Side-chain swaps in a minibinder against isocitrate dehydrogenase (NADP(+))

Target: MLSIVPLMQGGGLFETGAGGSAPKHVEYFTQNNYLRWDSLGEFFALAASFEHLAQSANHPKAKVLADTLDAANGKYLENDRSPGRKFGTIDSRGSHIYLALYWAQALAEQTRDAQLAQVFAPVAAKLAAAEQQIVAEVIAVQQSPVDLGGYYMPDDTKAAATLRPSKTFNTILAQL

Starting binder: DFEERFEEFLKERIEEGDRSVPKLVFALLFGHEFLHVFFDFPERFGDDDDERFDVFVRFLRILL

Here is the predicted structure of the unmutated complex.
Amino acid sequence: MLSIVPLMQGGGLFETGAGGSAPKHVEYFTQNNYLRWDSLGEFFALAASFEHLAQSANHPKAKVLADTLDAANGKYLENDRSPGRKFGTIDSRGSHIYLALYWAQALAEQTRDAQLAQVFAPVAAKLAAAEQQIVAEVIAVQQSPVDLGGYYMPDDTKAAATLRPSKTFNTILAQL
Amino acid sequence: DFEERFEEFLKERIEEGDRSVPKLVFALLFGHEFLHVFFDFPERFGDDDDERFDVFVRFLRILL
């Protein structure tokens, strides 16, 4: 079973994090504000984690989360939302915005857990209405160097701001 | 056992209430990039899986 744990501990953390094998990759991100990583493997692993939780703990809400994430991963692939790896195209953070939209929509539209559908309906609608603006804002930060507050011990607040650079997205998230 | 700890973390967050689930969902989508960008070098946070898990969860809580 694919799991997020092996991706985080070895192959994923070190091998797919191009910066892990060379300071050049970390330097590329900090100088260019373009995150080249495609996290789809990790999102499949996350779906597997929810699925395993659903089975091992007999947890129906975890099953809904697993199935909707799997559907969202399918839409990610069908619409080719992987990073383009050129300035002016979405990077990893843009890919994550699309996955956030697709997962929220799947949760809002599913009928197996009415409470989850109710809480996700307004955020899915807001993300859909703002999709183009959010994506444009994520692209607009490219080529503006980032300050992480330190290489070895980066500042948590600066790191969070760097990972979620869209003001529009952050405003929607704050209304939750 | 990292997988068991992570699944318990997910279970606890889901059970905090349905209104908290959207923040969990979005934190999960953006939080793992923290590990790819900031913890690419094992020497920065040691070899202990529990320490790596604790750092990851700390960052997820900042995003929540």

All structures and effects described here are computed predictions, not measurements.

1. Q: Binder V25 packs against target W103 and F120, and binder L63 against target R164. What does V25I+L63Y do? A: Predicted affinity decreases, so the starting binder remains the incumbent. I25 keeps the same partners, Y63 moves to target L163, and binder V37 and F38 lose contacts. Isoleucine may crowd its aromatic neighbours, but neither swap is tested alone.

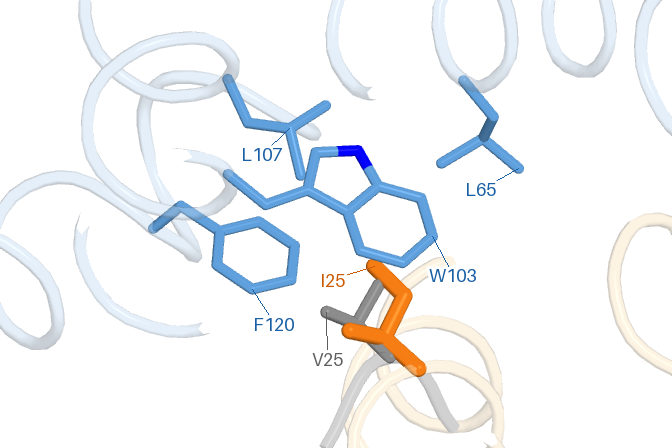
V25I beside target W103 and F120, with the old side chain gray, the new one orange and target residues blue. Each close-up shows one of several predicted models, with close polar atoms joined by dashes; a bond that most other predictions lack is treated as absent in the text.

2. Q: L10, in the binder's first helix, rests on target F50. What about L10M? A: Predicted affinity decreases sharply. M10 keeps F50 and reaches target S49, which binder F6 no longer touches. Branched leucine probably fits here better than the longer, more flexible methionine.

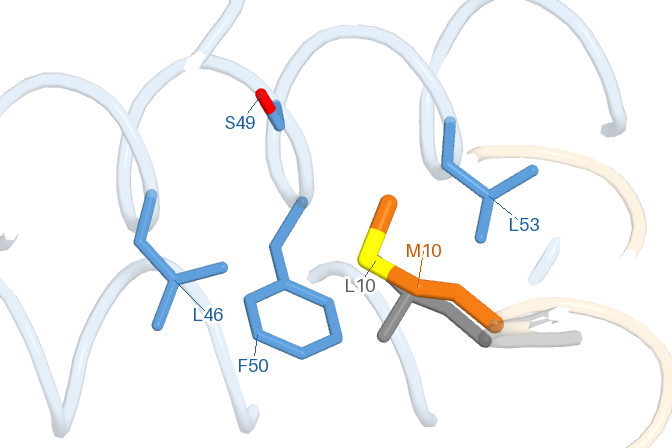
L10M with target L46, S49, F50 and L53.

3. Q: Binder E7 hydrogen-bonds to target H52, V21 meets target L65, L116 and F120, and F26 sits among target A100, V123, L127, L173 and L176. How does E7Y+V21I+F26Y fare? A: There is a large decrease in predicted affinity. Y7 trades the H52 bond for one to target S3, and I21 adds target K61. Y26 bonds to the A100 backbone but loses L127 and L176. A hydroxyl may suit that greasy pocket poorly, though the other swaps could contribute.

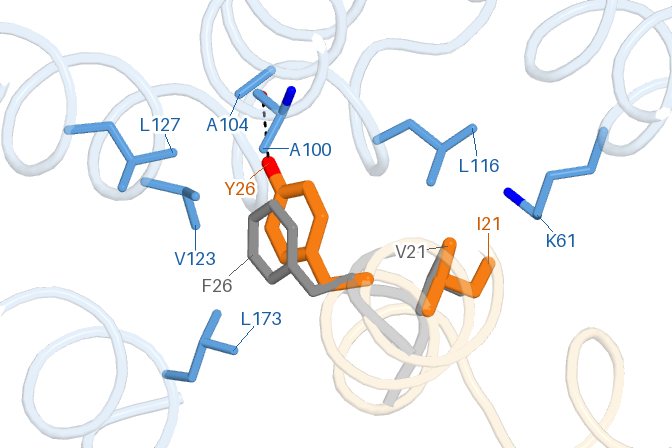
F26Y and V21I with target K61, A100, L116, V123 and L127.

4. Q: Binder K11 touches target L53 and H59, L28 target L46 and F50, F34 target A159 and L163, and F41 target Y151. What follows from K11R+L28M+F34Y+F41D? A: Predicted affinity decreases. Y34 and D41 form hydrogen bonds to target D156 and Y151, respectively, but R11 loses H59 and M28 loses F50. The lost packing may outweigh the new bonds.

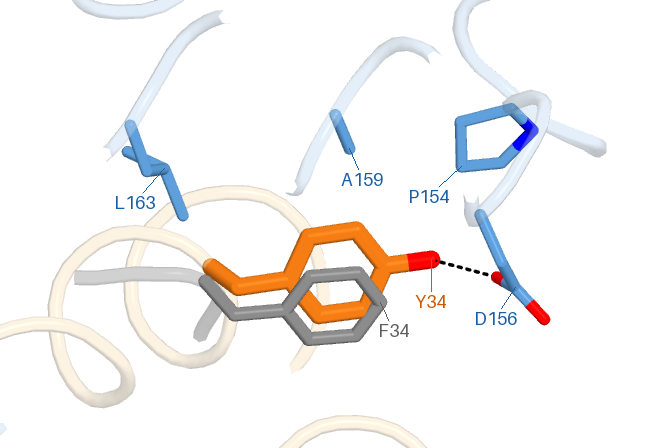
F34Y with target P154, D156, A159 and L163.

5. Q: Binder V21 lies against target L65, L116 and F120, while D40, in a binder loop, only grazes the target. And V21T+D40R? A: This candidate decreases predicted affinity. T21 keeps the same neighbours and R40 reaches target A22. Threonine resembles valine in shape, so a plausible cost is its hydroxyl among hydrophobic side chains.

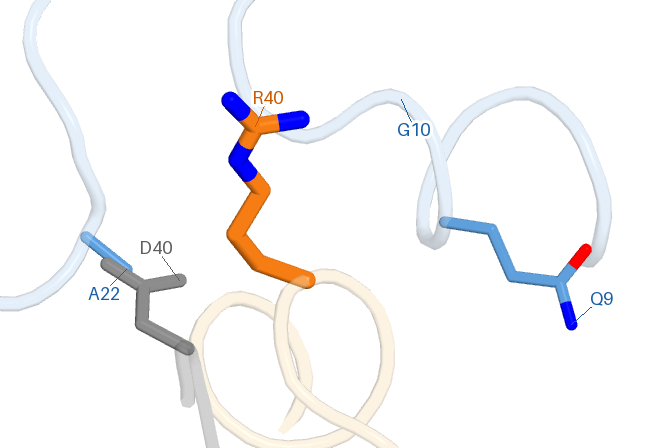
D40R near target Q9, G10 and A22, with the old binder laid onto the new pose.

6. Q: Binder E3 brushes target S3 and V5, and binder L29 packs against target F43, L99, A100 and W103. What comes of E3Q+L29I? A: Predicted affinity increases, and this becomes the incumbent. Q3 hydrogen-bonds to target S49. I29 keeps the hydrophobic partners and packs against target H96, though a backbone bond to that residue is lost. Either the new bond or a snugger fit could be responsible.

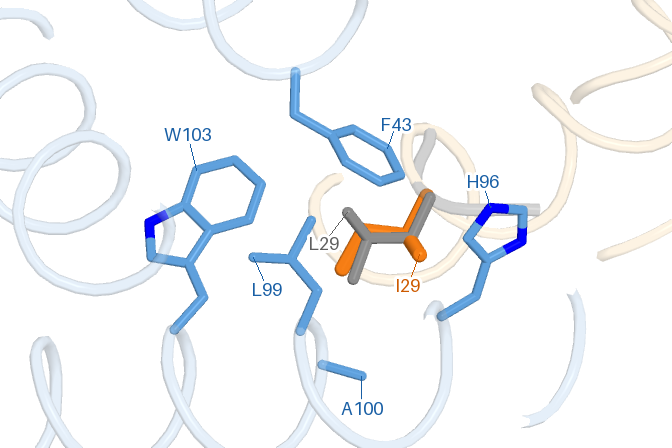
L29I with target F43, H96, L99, A100 and W103.

7. Q: Binder P22 contacts target V119, F120 and L176, F41 now touches target L13, and R52 has no stable partner. What happens with P22Q+F41W+R52L? A: Predicted affinity is about unchanged, and the incumbent stays. Q22 bonds to the V119 backbone, W41 meets target M8 and Q9, and L52 meets target V5. The binder shifts and sheds other contacts, perhaps cancelling these gains.

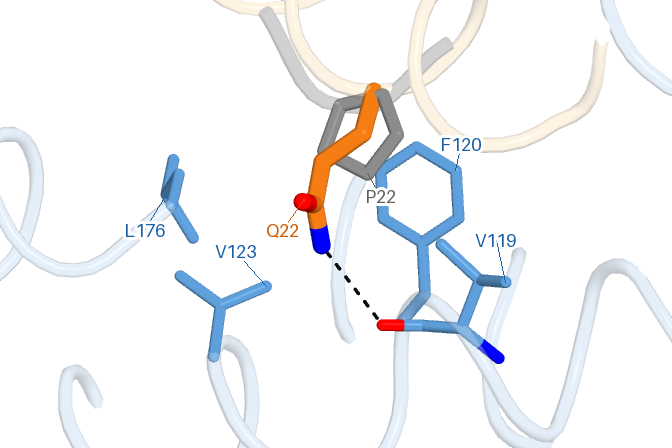
P22Q with target V119, F120, V123 and L176.

8. Q: Binder E15 hydrogen-bonds to target H59. How does E15R compare? A: Predicted affinity decreases steeply. R15 hardly reaches H59, the binder shifts, and its K11 and I14 lose target A57 and A62, respectively. Glutamate can accept a hydrogen bond from histidine where arginine's side chain cannot, so that bond probably helps seat the first helix.

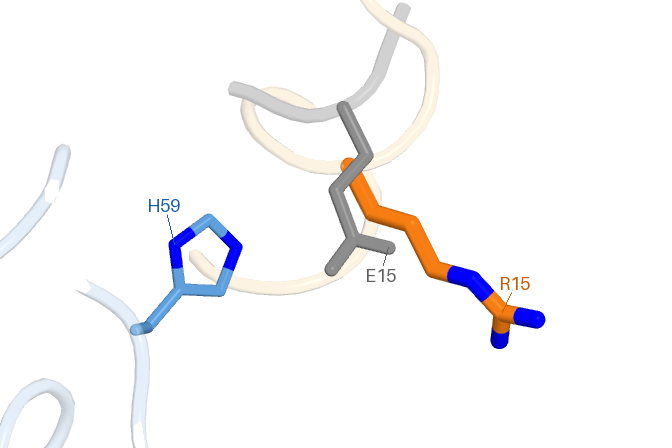
E15R beside target H59.

9. Q: Binder Q3 bonds to target S49, K11 lies along target L53, A57 and H59, and D40 skims the target. Where does Q3Y+K11W+D40T lead? A: To a decrease in predicted affinity. Y3 bonds to target H52 instead, W11 loses A57, and T40 meets target A22 and P23. The bulky rings may fit the first helix's site less well, though no swap is isolated.

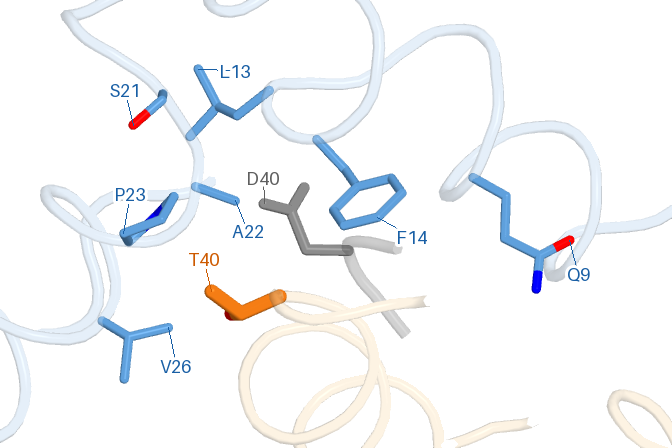
D40T with target Q9, L13, A22 and P23.

10. Q: Binder L35 grazes target M8, D40 is barely engaged, F41 touches target L13, and R52 has no steady contact. What of L35F+D40R+F41L+R52P? A: Predicted affinity holds roughly level, leaving the incumbent in place. F35 packs against M8, R40 against target G10, L41 against target Y151 and Y152, and P52 against target Q9. Binder H32 loses its bond to target S39, which may offset these additions.

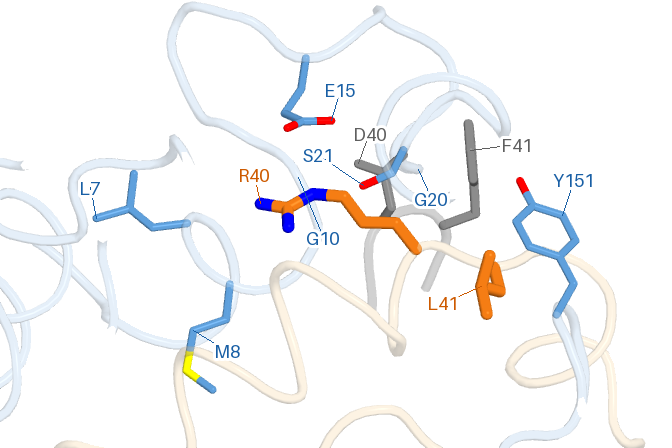
D40R and F41L with target M8, G10 and Y151.

11. Q: Binder P22 sits by target V119, F120 and L176, H32 bonds to target S39 beside E42 and F43, and F41 touches target L13. What does P22A+H32I+F41Y bring? A: An increase in predicted affinity, and all these swaps are carried forward. I32 gives up the bond but reaches target L46, A22 loses V119, and Y41 has no lasting contact. Binder I29 and E33 gain bonds to the target. Isoleucine may suit the F43 and L46 patch, and alanine favors a helix, but the credit cannot be divided.

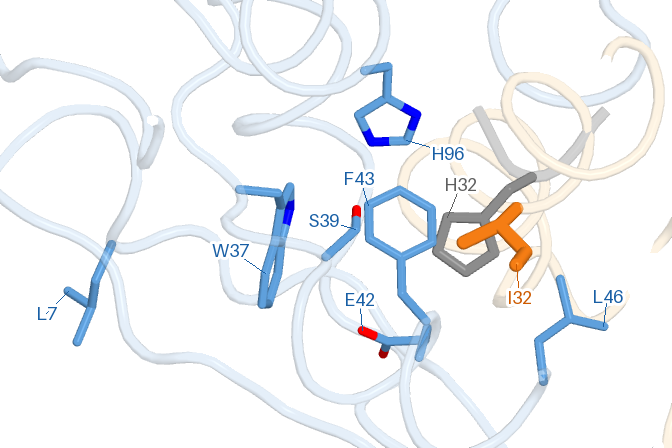
H32I with target S39, E42, F43 and L46.

12. Q: Binder R5 makes no steady contact, V37 touches target L35, F38 covers target L148, P154 and A159, and L63 meets target A160 and R164. How does R5K+V37L+F38L+L63Y do? A: Predicted affinity increases, giving a new incumbent. L37 reaches target W37 and L148, L38 only brushes P154, and K5 stays unengaged. The longer L37 may take over space that F38 vacates. Y63 bonds to the A160 backbone, which it does not do in candidate 1, so its value may depend on context.

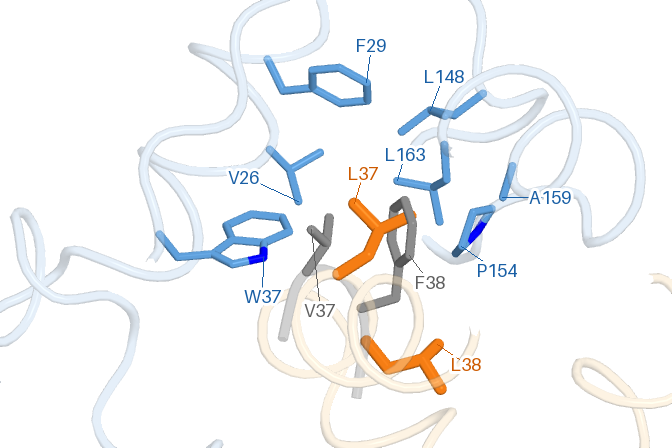
V37L and F38L with target W37, L148, P154 and A159.

13. Q: Binder F2 packs against target I4 and V5, while binder E33 hydrogen-bonds to target W37, H96 and the R93 backbone. What is the effect of F2W+E33M? A: Predicted affinity barely moves, and the candidate is set aside. W2 keeps the same partners. M33 loses the bonds but lies against target L35, S92, R93, H96 and L163, so packing may compensate for them.

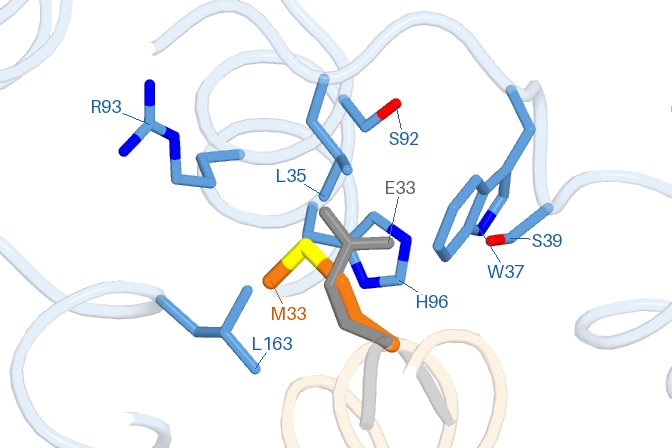
E33M with target L35, W37, R93, H96 and L163.

14. Q: Binder F34 rests on target P154, A159 and L163. What does F34H change? A: Predicted affinity increases, and H34 joins the incumbent. It keeps A159 and L163 but loses P154, so its contacts do not explain the gain. A smaller, more polar ring may be more comfortable near target D156.

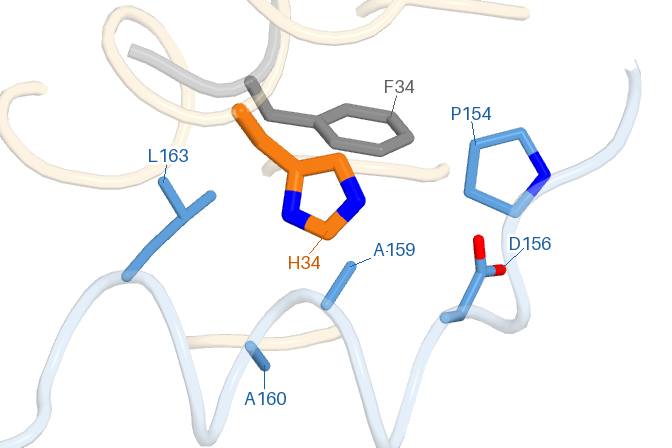
F34H with target P154, D156, A159 and L163.

15. Q: Binder F6 packs against target I4, L46 and S49, E7 bonds to target H52, L28 touches target L46 and F50, and R44 bonds to the backbone of target Y152. What results from F6R+E7L+L28M+R44P? A: Predicted affinity decreases by a wide margin. R6 leaves the hydrophobic patch, L7 cannot make the H52 bond, M28 again loses F50, and P44 has no stable contact. Each loss could contribute.

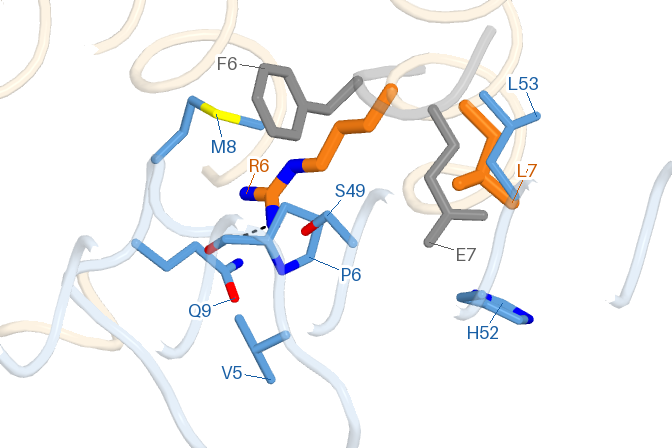
E7L and F6R with target V5, S49, H52 and L53.

16. Q: Binder L37 now contacts target F29, L148, A159 and L163, and binder E43 grazes target Y152. What about L37M+E43D? A: Predicted affinity decreases. M37 keeps the same partners and D43 has none, while binder F39 loses target G11, G12 and H25. The swaps may unsettle the end of the second helix.

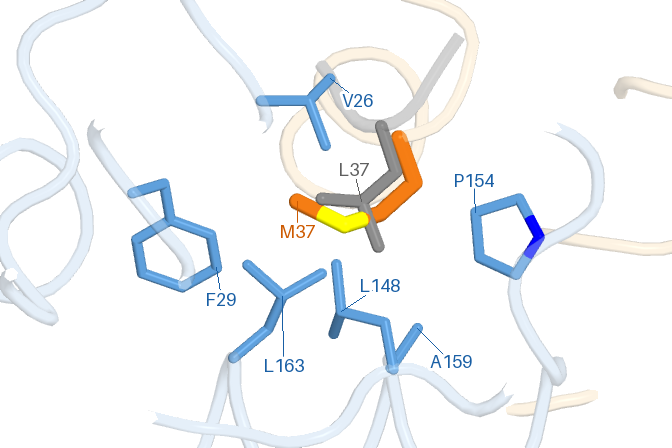
L37M with target F29, L148, A159 and L163.

The best design is candidate 14, with a confidently modelled interface and far higher predicted affinity than the start. It carries E3Q+R5K+P22A+L29I+H32I+F34H+V37L+F38L+F41Y+L63Y.

Final binder: DFQEKFEEFLKERIEEGDRSVAKLVFALIFGIEHLHLLFDYPERFGDDDDERFDVFVRFLRIYL

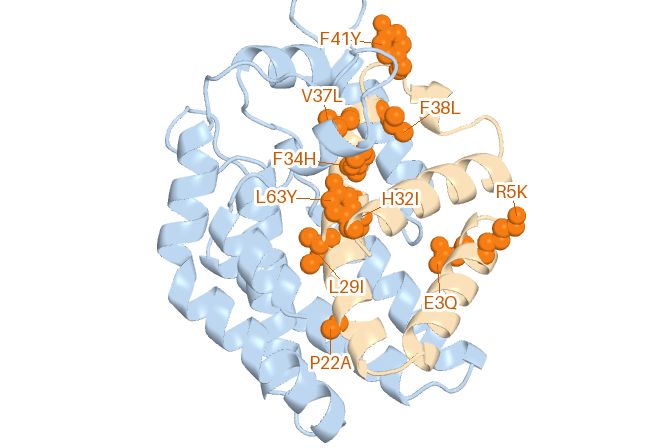
The final complex, with the target pale blue, the binder pale orange and side chains that differ from the start as orange spheres.

The predictions favor a hydrophobic core of binder F6, L10, I14 and L28 against the target surface around L46 and F50, continued by V21, V25, F26 and I29 around target A100, W103 and F120. Further along, they favor an aliphatic residue at binder position 32, histidine at 34 and leucine at 37. At the edges, the favored design pairs binder Q3, E7 and E15 with target S49, H52 and H59, and keeps salt bridges from binder D18 and R58 to target K61 and D156.

The clearest things to avoid, by these predictions, are methionine at binder position 10 and arginine at 15. Combined swaps also argue, less firmly, against polar groups at 6, 21 and 26, methionine at 28, and giving up glutamate at 7.